The target is a DUF2185 domain-containing protein from Bacillota.

Target sequence: MFGKKKVFEDLPNTMVLTTKEVIANKRGILFVSHDADDGMWQFHCGTDVDMEDAMMVALEEIIDFDPAITAIADLPLGWVAWREDITSPWKREEAN

Starting nanobody, numbered sequentially along the chain: EVQLVESGGGLVQPGGSLRLSCAASGRTSDIKLMAWFRQAPGQEREFVAGIRGSTGITLYADSVRGRFTNSRDNSKNTLYLQMNSLRAEDTAVYYCAAIVRLYGYSNDPEEAMDYWGQGTLVTVSS

Co-folded model of the target and the binder:
């Protein structure tokens, strides 16, 4: 099937974690985690973030912020994805 | 089913400290996030702090950031709220709450909670 677009299987009103750097300060998303323990997604502007700035938002807010984020919508449970900048390809690896 | 029981509320002077506890029982392995809310007289109940069960990642309302510390003892299924530098505006009934599923989230975190405790009163007064 040509042109099949990746979409998140999670509902748009699924709670996800991010930080003020992404939502308030509009920093590009460079690190994504799909956590095995509870199924939660995390979206961050890097790998070295201060989690005191953590925020809960609906998944649809992340997609509205960065519509191209669906490129990693198929990231399996227990995996992370990261990239050097918003124009770089995603790299994926198992977390732990 | 999850049951939540708060304790540790009381009377404290401004600038003082108090530690709240919330004991969780029942199907505690289903809990994905635990949180504290508070309701001051004449106010709507508001989010105070949350903690993710799997990683210990904490979330804070801006009004308490830097003064309150949320923590969890997974071996006892107990959530703690260490409240320092207390102010008169912190006077409220404090509620423990828990989420067991992630979908159905709204901009009102209170509506996202699946289970609630009955509350413990904190009074900050000179």
């Amino acid at each position: 099937m040509f042109g099949k677009k990746k979409v998140f299987e999670d509902l748009p009103n699924t709670m996800v974690l991010t930080t003020k750097e992404v939502i308030a300060n509009k920093r590009g998303i460079l690190f994504v985690s799909h956590d095995a323990d509870d199924g939660m997604w995390q979206f961050h502007c890097g790998t070295d973030v201060d989690m005191e700035d953590a925020m809960m938002v609906a998944l649809e807010e992340i997609i509205d912020f960065d519509p191209a984020i669906t490129a990693i919508a198929d990231l399996p449970l227990g995996w992370v994805a990261w990239r050097e900048d918003i124009t770089s390809p995603w790299k994926r690896e198992e977390a732990n | 089913e999850v049951q939540l029981v708060e304790s540790g509320g009381g009377l404290v002077q401004p600038g003082g400290s108090l530690r709240l506890s919330c004991a969780a029982s029942g199907r505690t392995s289903d809990i994905k996030l635990m949180a504290w809310f508070r309701q001051a007289p004449g106010q709507e109940r508001e989010f105070v702090a949350g903690i993710r069960g799997s990683t210990g990642i904490t979330l804070y309302a801006d009004s308490v950031r830097g003064r309150f510390t949320n923590s969890r003892d997974n071996s006892k299924n107990t959530l703690y709220l260490q409240m320092n530098s207390l102010r008169a505006e912190d006077t409220a009934v404090y509620y423990c709450a828990a989420i067991v599923r992630l979908y159905g989230y709204s901009n009102d975190p209170e509506e996202a909670m699946d289970y609630w405790g009955q509350g413990t009163l904190v009074t900050v007064s000179s």

All the structures and outcomes here come from computation, and none has been measured in the lab.

Does S54L/L102V/Y103K help or hurt the starting nanobody? It hurts predicted binding badly. Originally, S54 in CDR2 hydrogen-bonds to target D38. In CDR3, L102 pairs its backbone with target M15 and rests on target M40, while Y103 lies against target L11. The variant has no reliable modelled position, but losing a hydroxyl beside an aspartate or putting a charge beside a leucine could each be costly.

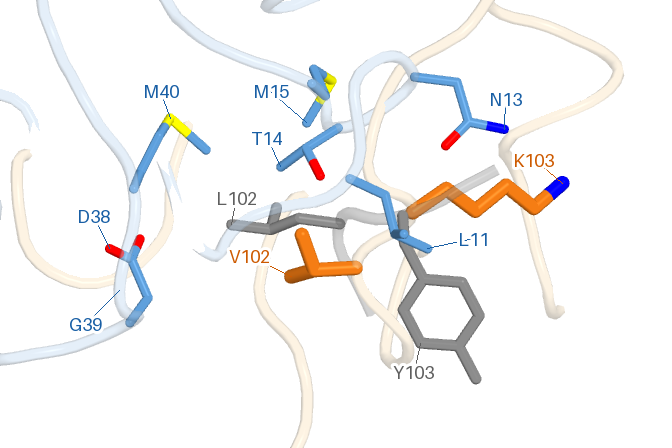
Binder L102V and Y103K near target L11, M15 and M40, overlaid on the earlier pose, with old side chains gray, new ones orange and target residues blue. Each close-up shows one of several predicted models, with close polar atoms joined by dashes; the text goes by what most predictions agree on, which may be fewer bonds.

Could you check whether L33F/R52N/T58Y/L102V gives the target a stronger partner than the starting design? No, a far weaker one is predicted. R52 in CDR2 forms salt bridges with target D35 and D38, which neutral asparagine cannot do. Binder L33 and T58 only graze the target, so their aromatic replacements may not fit. With no dependable model of the complex, the cause stays uncertain.

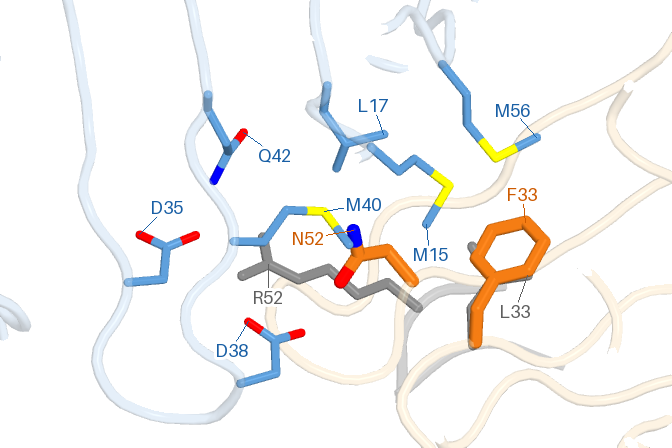
Binder R52N and L33F, superimposed on the earlier pose, with target D35, D38, M40 and M56.

Does R52N/S54R/L102H/Y105F leave the binding affinity intact? No, predicted affinity drops sharply, and the variant finds no convincing placement. An arginine at binder position 54 evidently does not rescue this combination, which again removes the charge at 52. Y105F also deletes a CDR3 hydroxyl, the likely source of a hydrogen bond to the backbone of target M56.

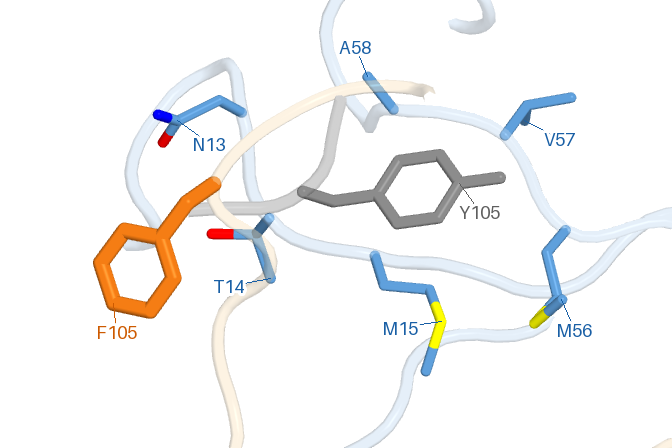
Binder Y105F, set onto the earlier pose, among target N13, M15, M56, V57 and A58.

Claim: the D30S/T58K/Y105P/D108R variant and the starting design bind about equally. True or false? False; the variant is expected to bind much worse. Binder D30 and D108 have no lasting contacts, but Y105 covers target M15, M56, V57 and A58 and pairs its backbone with target N13. Proline lacks both the aromatic ring and the backbone NH, making it a reasonable suspect, although the complex cannot be modelled reliably.

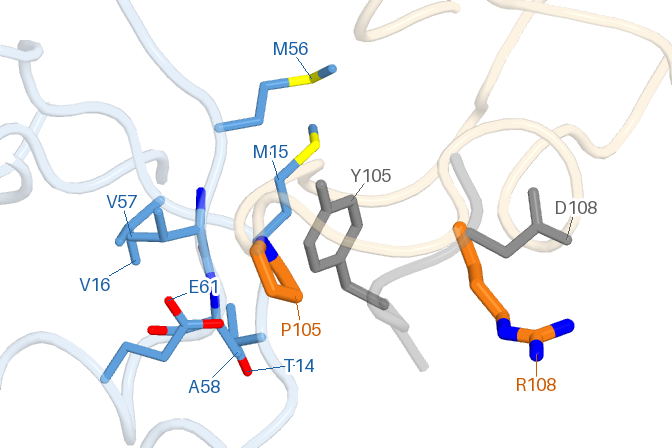
Binder Y105P and D108R, overlaid on the earlier pose, near target M15, M56, A58 and E61.

Does R52K/L59M help or hurt? It helps predicted binding greatly, and this design becomes the current lead. K52 keeps the salt bridges to target D35 and D38, adds one to D37, and reaches target L17. M59, also in CDR2, trades target M55 for L17 while staying on A54 and M56. Elsewhere, binder L33 settles onto target M56. The flexible side chains may fit this acidic and hydrophobic surface better, but their contributions cannot be separated.

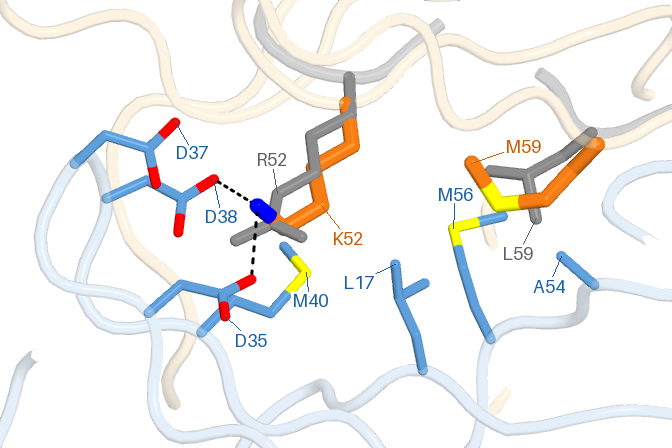
Binder R52K and L59M with target L17, D35, D37, D38 and M56.

Would L102F/G104A/Y105K give the target a stronger partner than the current lead? No, the prediction is a much weaker one, with no trustworthy bound arrangement. These CDR3 residues all pair their backbones with target N13 or M15. Replacing glycine may restrict the loop's shape, phenylalanine may crowd target M40, and lysine brings a charge to the nonpolar patch that Y105 covers.

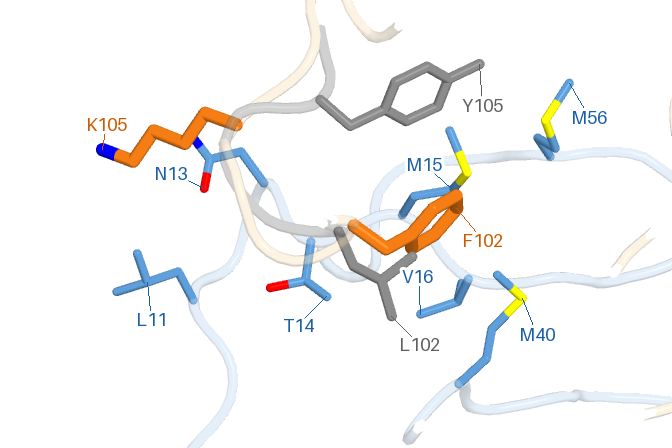
Binder L102F and Y105K, placed on the earlier pose, beside target N13, M15, M40 and M56.

Does K32I/L33Y/I99Y leave affinity intact? No, computed affinity falls steeply. In CDR1, I32 still touches target D38 but loses the lysine's hydrogen bond to its backbone. Both new tyrosines contact target M15, and Y99 in CDR3 hydrogen-bonds to its backbone. However, the nanobody shifts and L102 loses its own backbone bond to that residue, suggesting that the larger rings gain contacts at the expense of the overall fit.

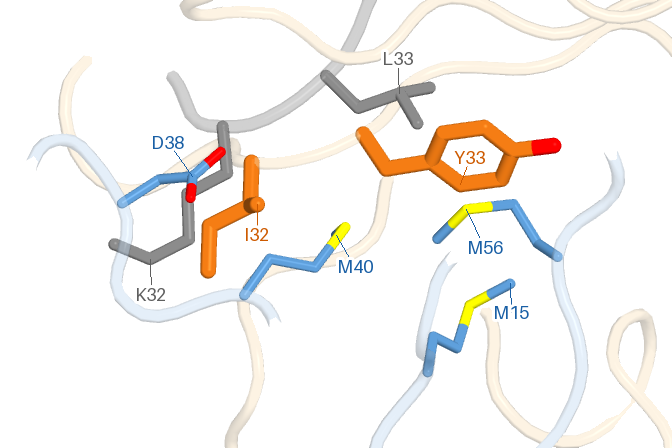
Binder L33Y and K32I with target M15, D38, M40 and M56.

Claim: the K52H/M59Q variant and the current lead bind about equally. True or false? False; the variant is predicted to bind far worse, and its position is unresolved. Histidine is mostly neutral, so it is probably a poor stand-in for lysine among target D35, D37 and D38. Glutamine puts a polar amide where methionine lies on target L17, A54 and M56.

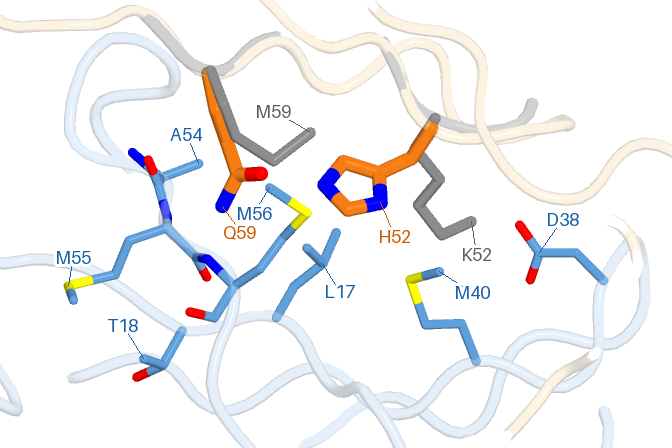
Binder K52H and M59Q, superimposed on the earlier pose, near target L17, D38, A54 and M56.

Does M59L/I99M/S106G/P109I help or hurt? It helps in the prediction, and this design takes over as the current lead. The restored L59 sits on target A54, M55 and M56, while M99 and I109 preserve contacts with target M15 and M56, respectively. The backbones of G106 and G104 form hydrogen bonds to target N13, and binder N107 bonds to target E60. Adding glycine and removing proline may let CDR3 settle more favorably, despite some lost contacts, including binder F47 with target M56.

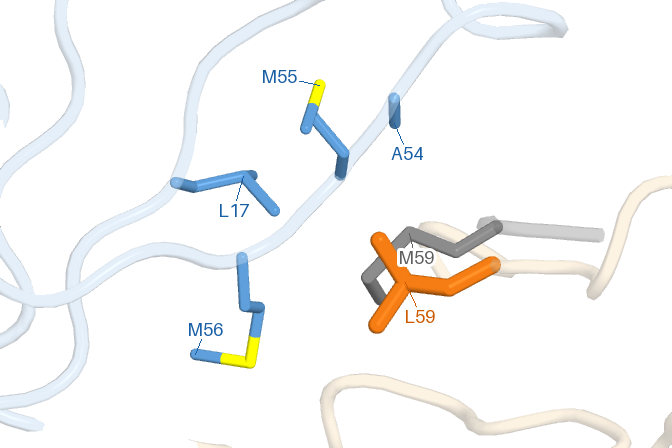
Binder M59L against target L17, A54, M55 and M56.

Could you check whether L33R/S54G/L102M/A112T makes a stronger partner than the current lead? No, it is modelled as a far weaker one. R33 leaves target M56 and forms salt bridges with target D35 and D38, which K52 loses as the nanobody shifts. G54 gives up the serine's bond to target D38, and M102 no longer rests on target M40. T112 adds contact with target M56. The extra positive charge seems to displace the existing one rather than reinforce it.

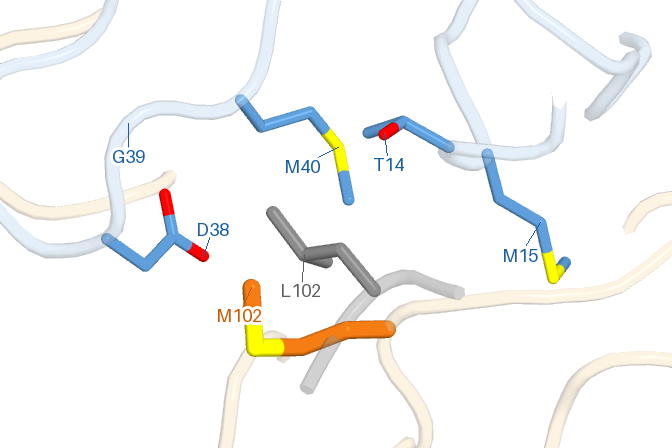
Binder L102M near target T14, M15, D38 and M40.

Does T58S/Y103H/N107K leave affinity intact? No, expected affinity drops heavily, and no credible complex emerges. Binder T58 is peripheral, but Y103 lies on target L11 and N13, and N107 touches target A58 while bonding to E60. A lysine near that glutamate looks attractive, yet the combination may disturb the fit of CDR3.

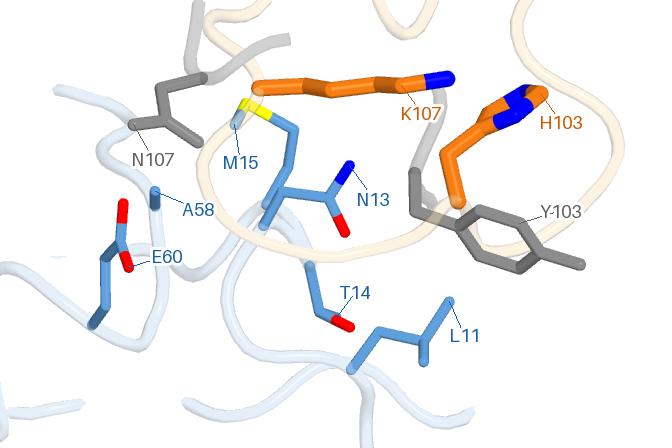
Binder N107K and Y103H, overlaid on the earlier pose, with target L11, N13, A58 and E60.

Claim: the K32Y/L102D variant and the current lead bind about equally. True or false? False; predicted binding is much worse, with no well-defined placement. K32Y removes a positive charge beside target D38. L102D puts a negative charge where leucine meets target M40, near the same acidic loop. Both plausibly work against this surface.

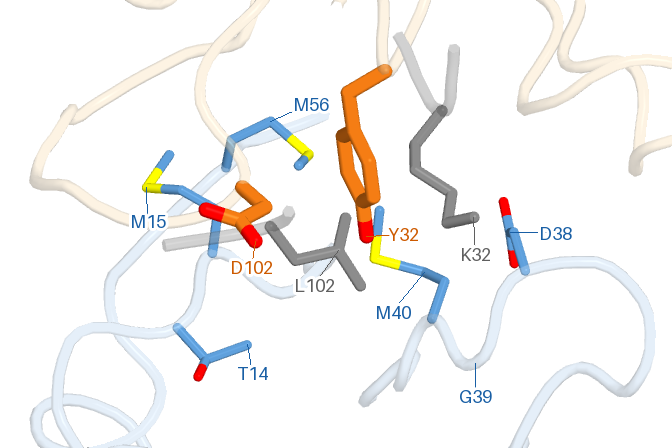
Binder L102D and K32Y with target M15, D38, M40 and M56.

Does L33V/T55S/E111D help or hurt? It helps computed binding, and the design becomes the current lead. V33 keeps the contact with target M56 using a smaller hydrophobic side chain. Binder positions 55 and 111 have no persistent target contacts before or after, and binder A112 loses touch with target M15. The contacts do not explain the gain.

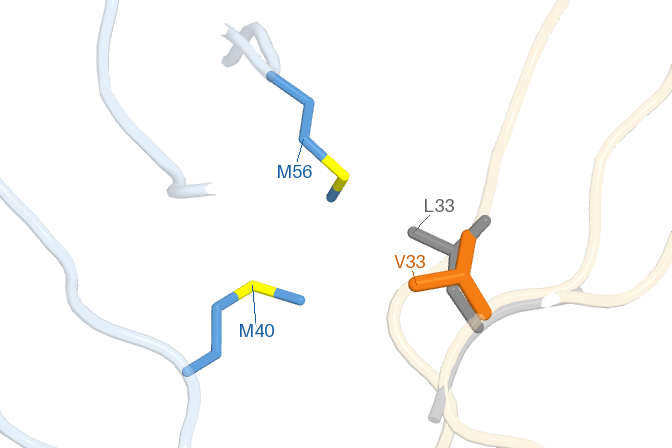
Binder L33V beside target M40 and M56.

Would I57V/L59I give the target a stronger partner? No, a roughly equivalent one is predicted, so the current lead stays. In CDR2, V57 keeps target L17 but no longer reaches M51, while I59 covers target A54, M55 and M56 just as leucine does. This patch appears to tolerate modest changes of shape when the side chains remain hydrophobic.

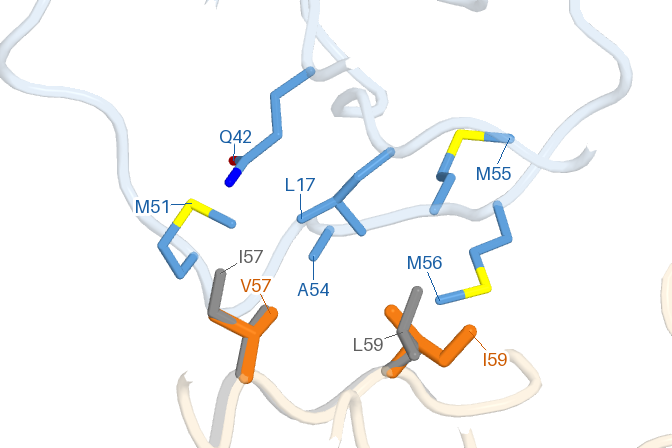
Binder L59I and I57V facing target L17, M51, A54, M55 and M56.

Does I57S/Y103H leave affinity intact? No, modelled affinity drops a long way. S57 loses target M51 and only brushes L17, while H103 retains the tyrosine's contacts with target L11 and N13. The lost hydrophobic cover at binder position 57 is the more visible explanation, but Y103H also appeared in an earlier weak design and may contribute.

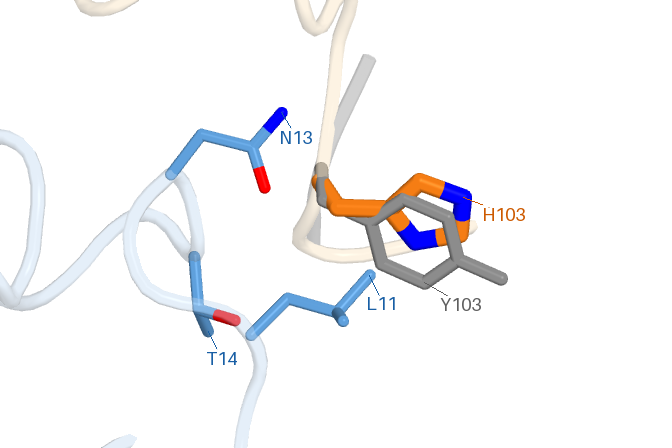
Binder Y103H next to target L11, N13 and T14.

Claim: the V33Y/I57N/M99Y/Y105H variant and the current lead bind about equally. True or false? False; the variant is predicted to bind far worse and cannot be positioned with confidence. Tyrosines at binder positions 33 and 99 may again crowd target M56 and M15, and N57 offers a polar group to target L17 and M51. Y105 now only skims target N13, so its replacement is harder to judge.

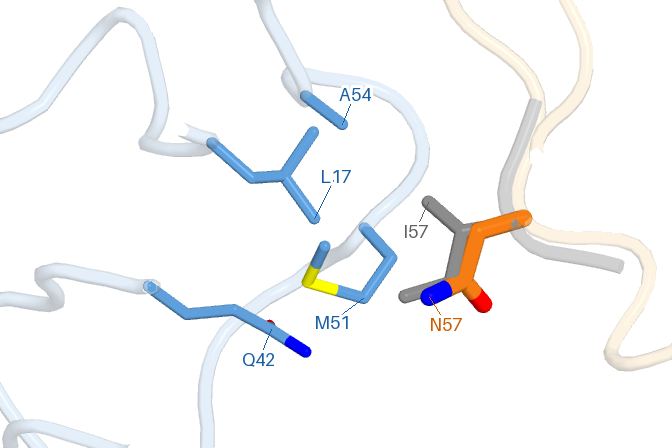
Binder I57N, set onto the earlier pose, near target L17, Q42, M51 and A54.

Does G53A/D108E help or hurt? It helps predicted binding, and both substitutions are kept. Position 53 in CDR2 makes no regular target contact as glycine or alanine, and position 108 in CDR3 only grazes target M15 with either acid. An effect on loop shape is possible, but the contacts offer no explanation.

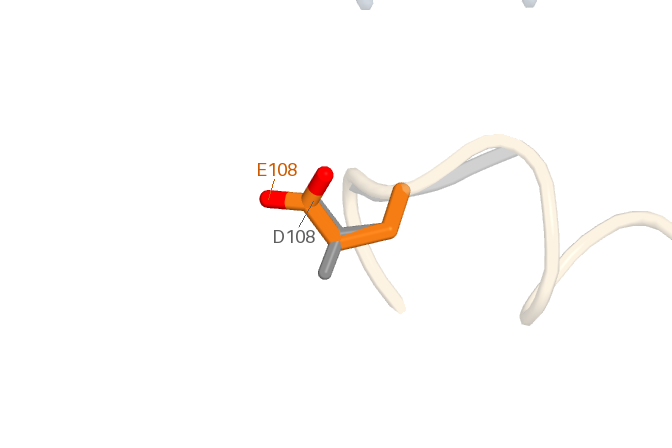
Close-up of binder D108E, with no target residue near enough to be drawn.

This last design is the best overall and is predicted to bind far better than the start, with a confidently modelled interface. It carries L33V/R52K/G53A/T55S/I99M/S106G/D108E/P109I/E111D.

Final nanobody: EVQLVESGGGLVQPGGSLRLSCAASGRTSDIKVMAWFRQAPGQEREFVAGIKASSGITLYADSVRGRFTNSRDNSKNTLYLQMNSLRAEDTAVYYCAAMVRLYGYGNEIEDAMDYWGQGTLVTVSS

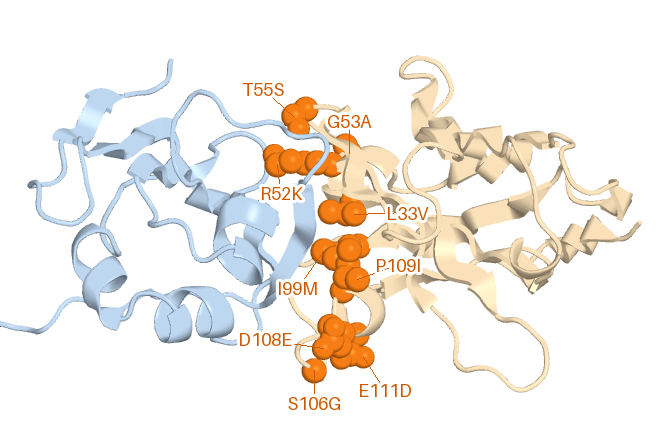
The whole final complex, with the target pale blue, the binder pale orange and the side chains that differ from the start as orange spheres.

The predictions favor a binder that meets the target's acidic D35–D38 loop with a positive charge at position 52, lysine in the best designs, supported by K32 and the hydroxyl of S54. They favor aliphatic side chains on the methionine-rich surface: binder V33 on target M56, isoleucine or valine at 57 on target L17, leucine, isoleucine or methionine at 59 on target A54 and M56, and binder M99 and I109 on target M15.

In CDR3, the best design pairs the backbone of L102 with target M15 and lays its side chain on target M40. Binder Y103 covers target L11, G104 bonds to target N13, and N107 bonds to target E60. From the framework, D62 forms a salt bridge with target K20, and R65 bonds to the backbone of target E52.

Every design changed several residues at once, so the warnings are patterns rather than isolated effects. The predictions disfavor losing the charge at binder position 52, aromatic or charged residues at 33, tyrosine at 99, polar residues at 57 or 59, and all the replacements tried from L102 through Y105.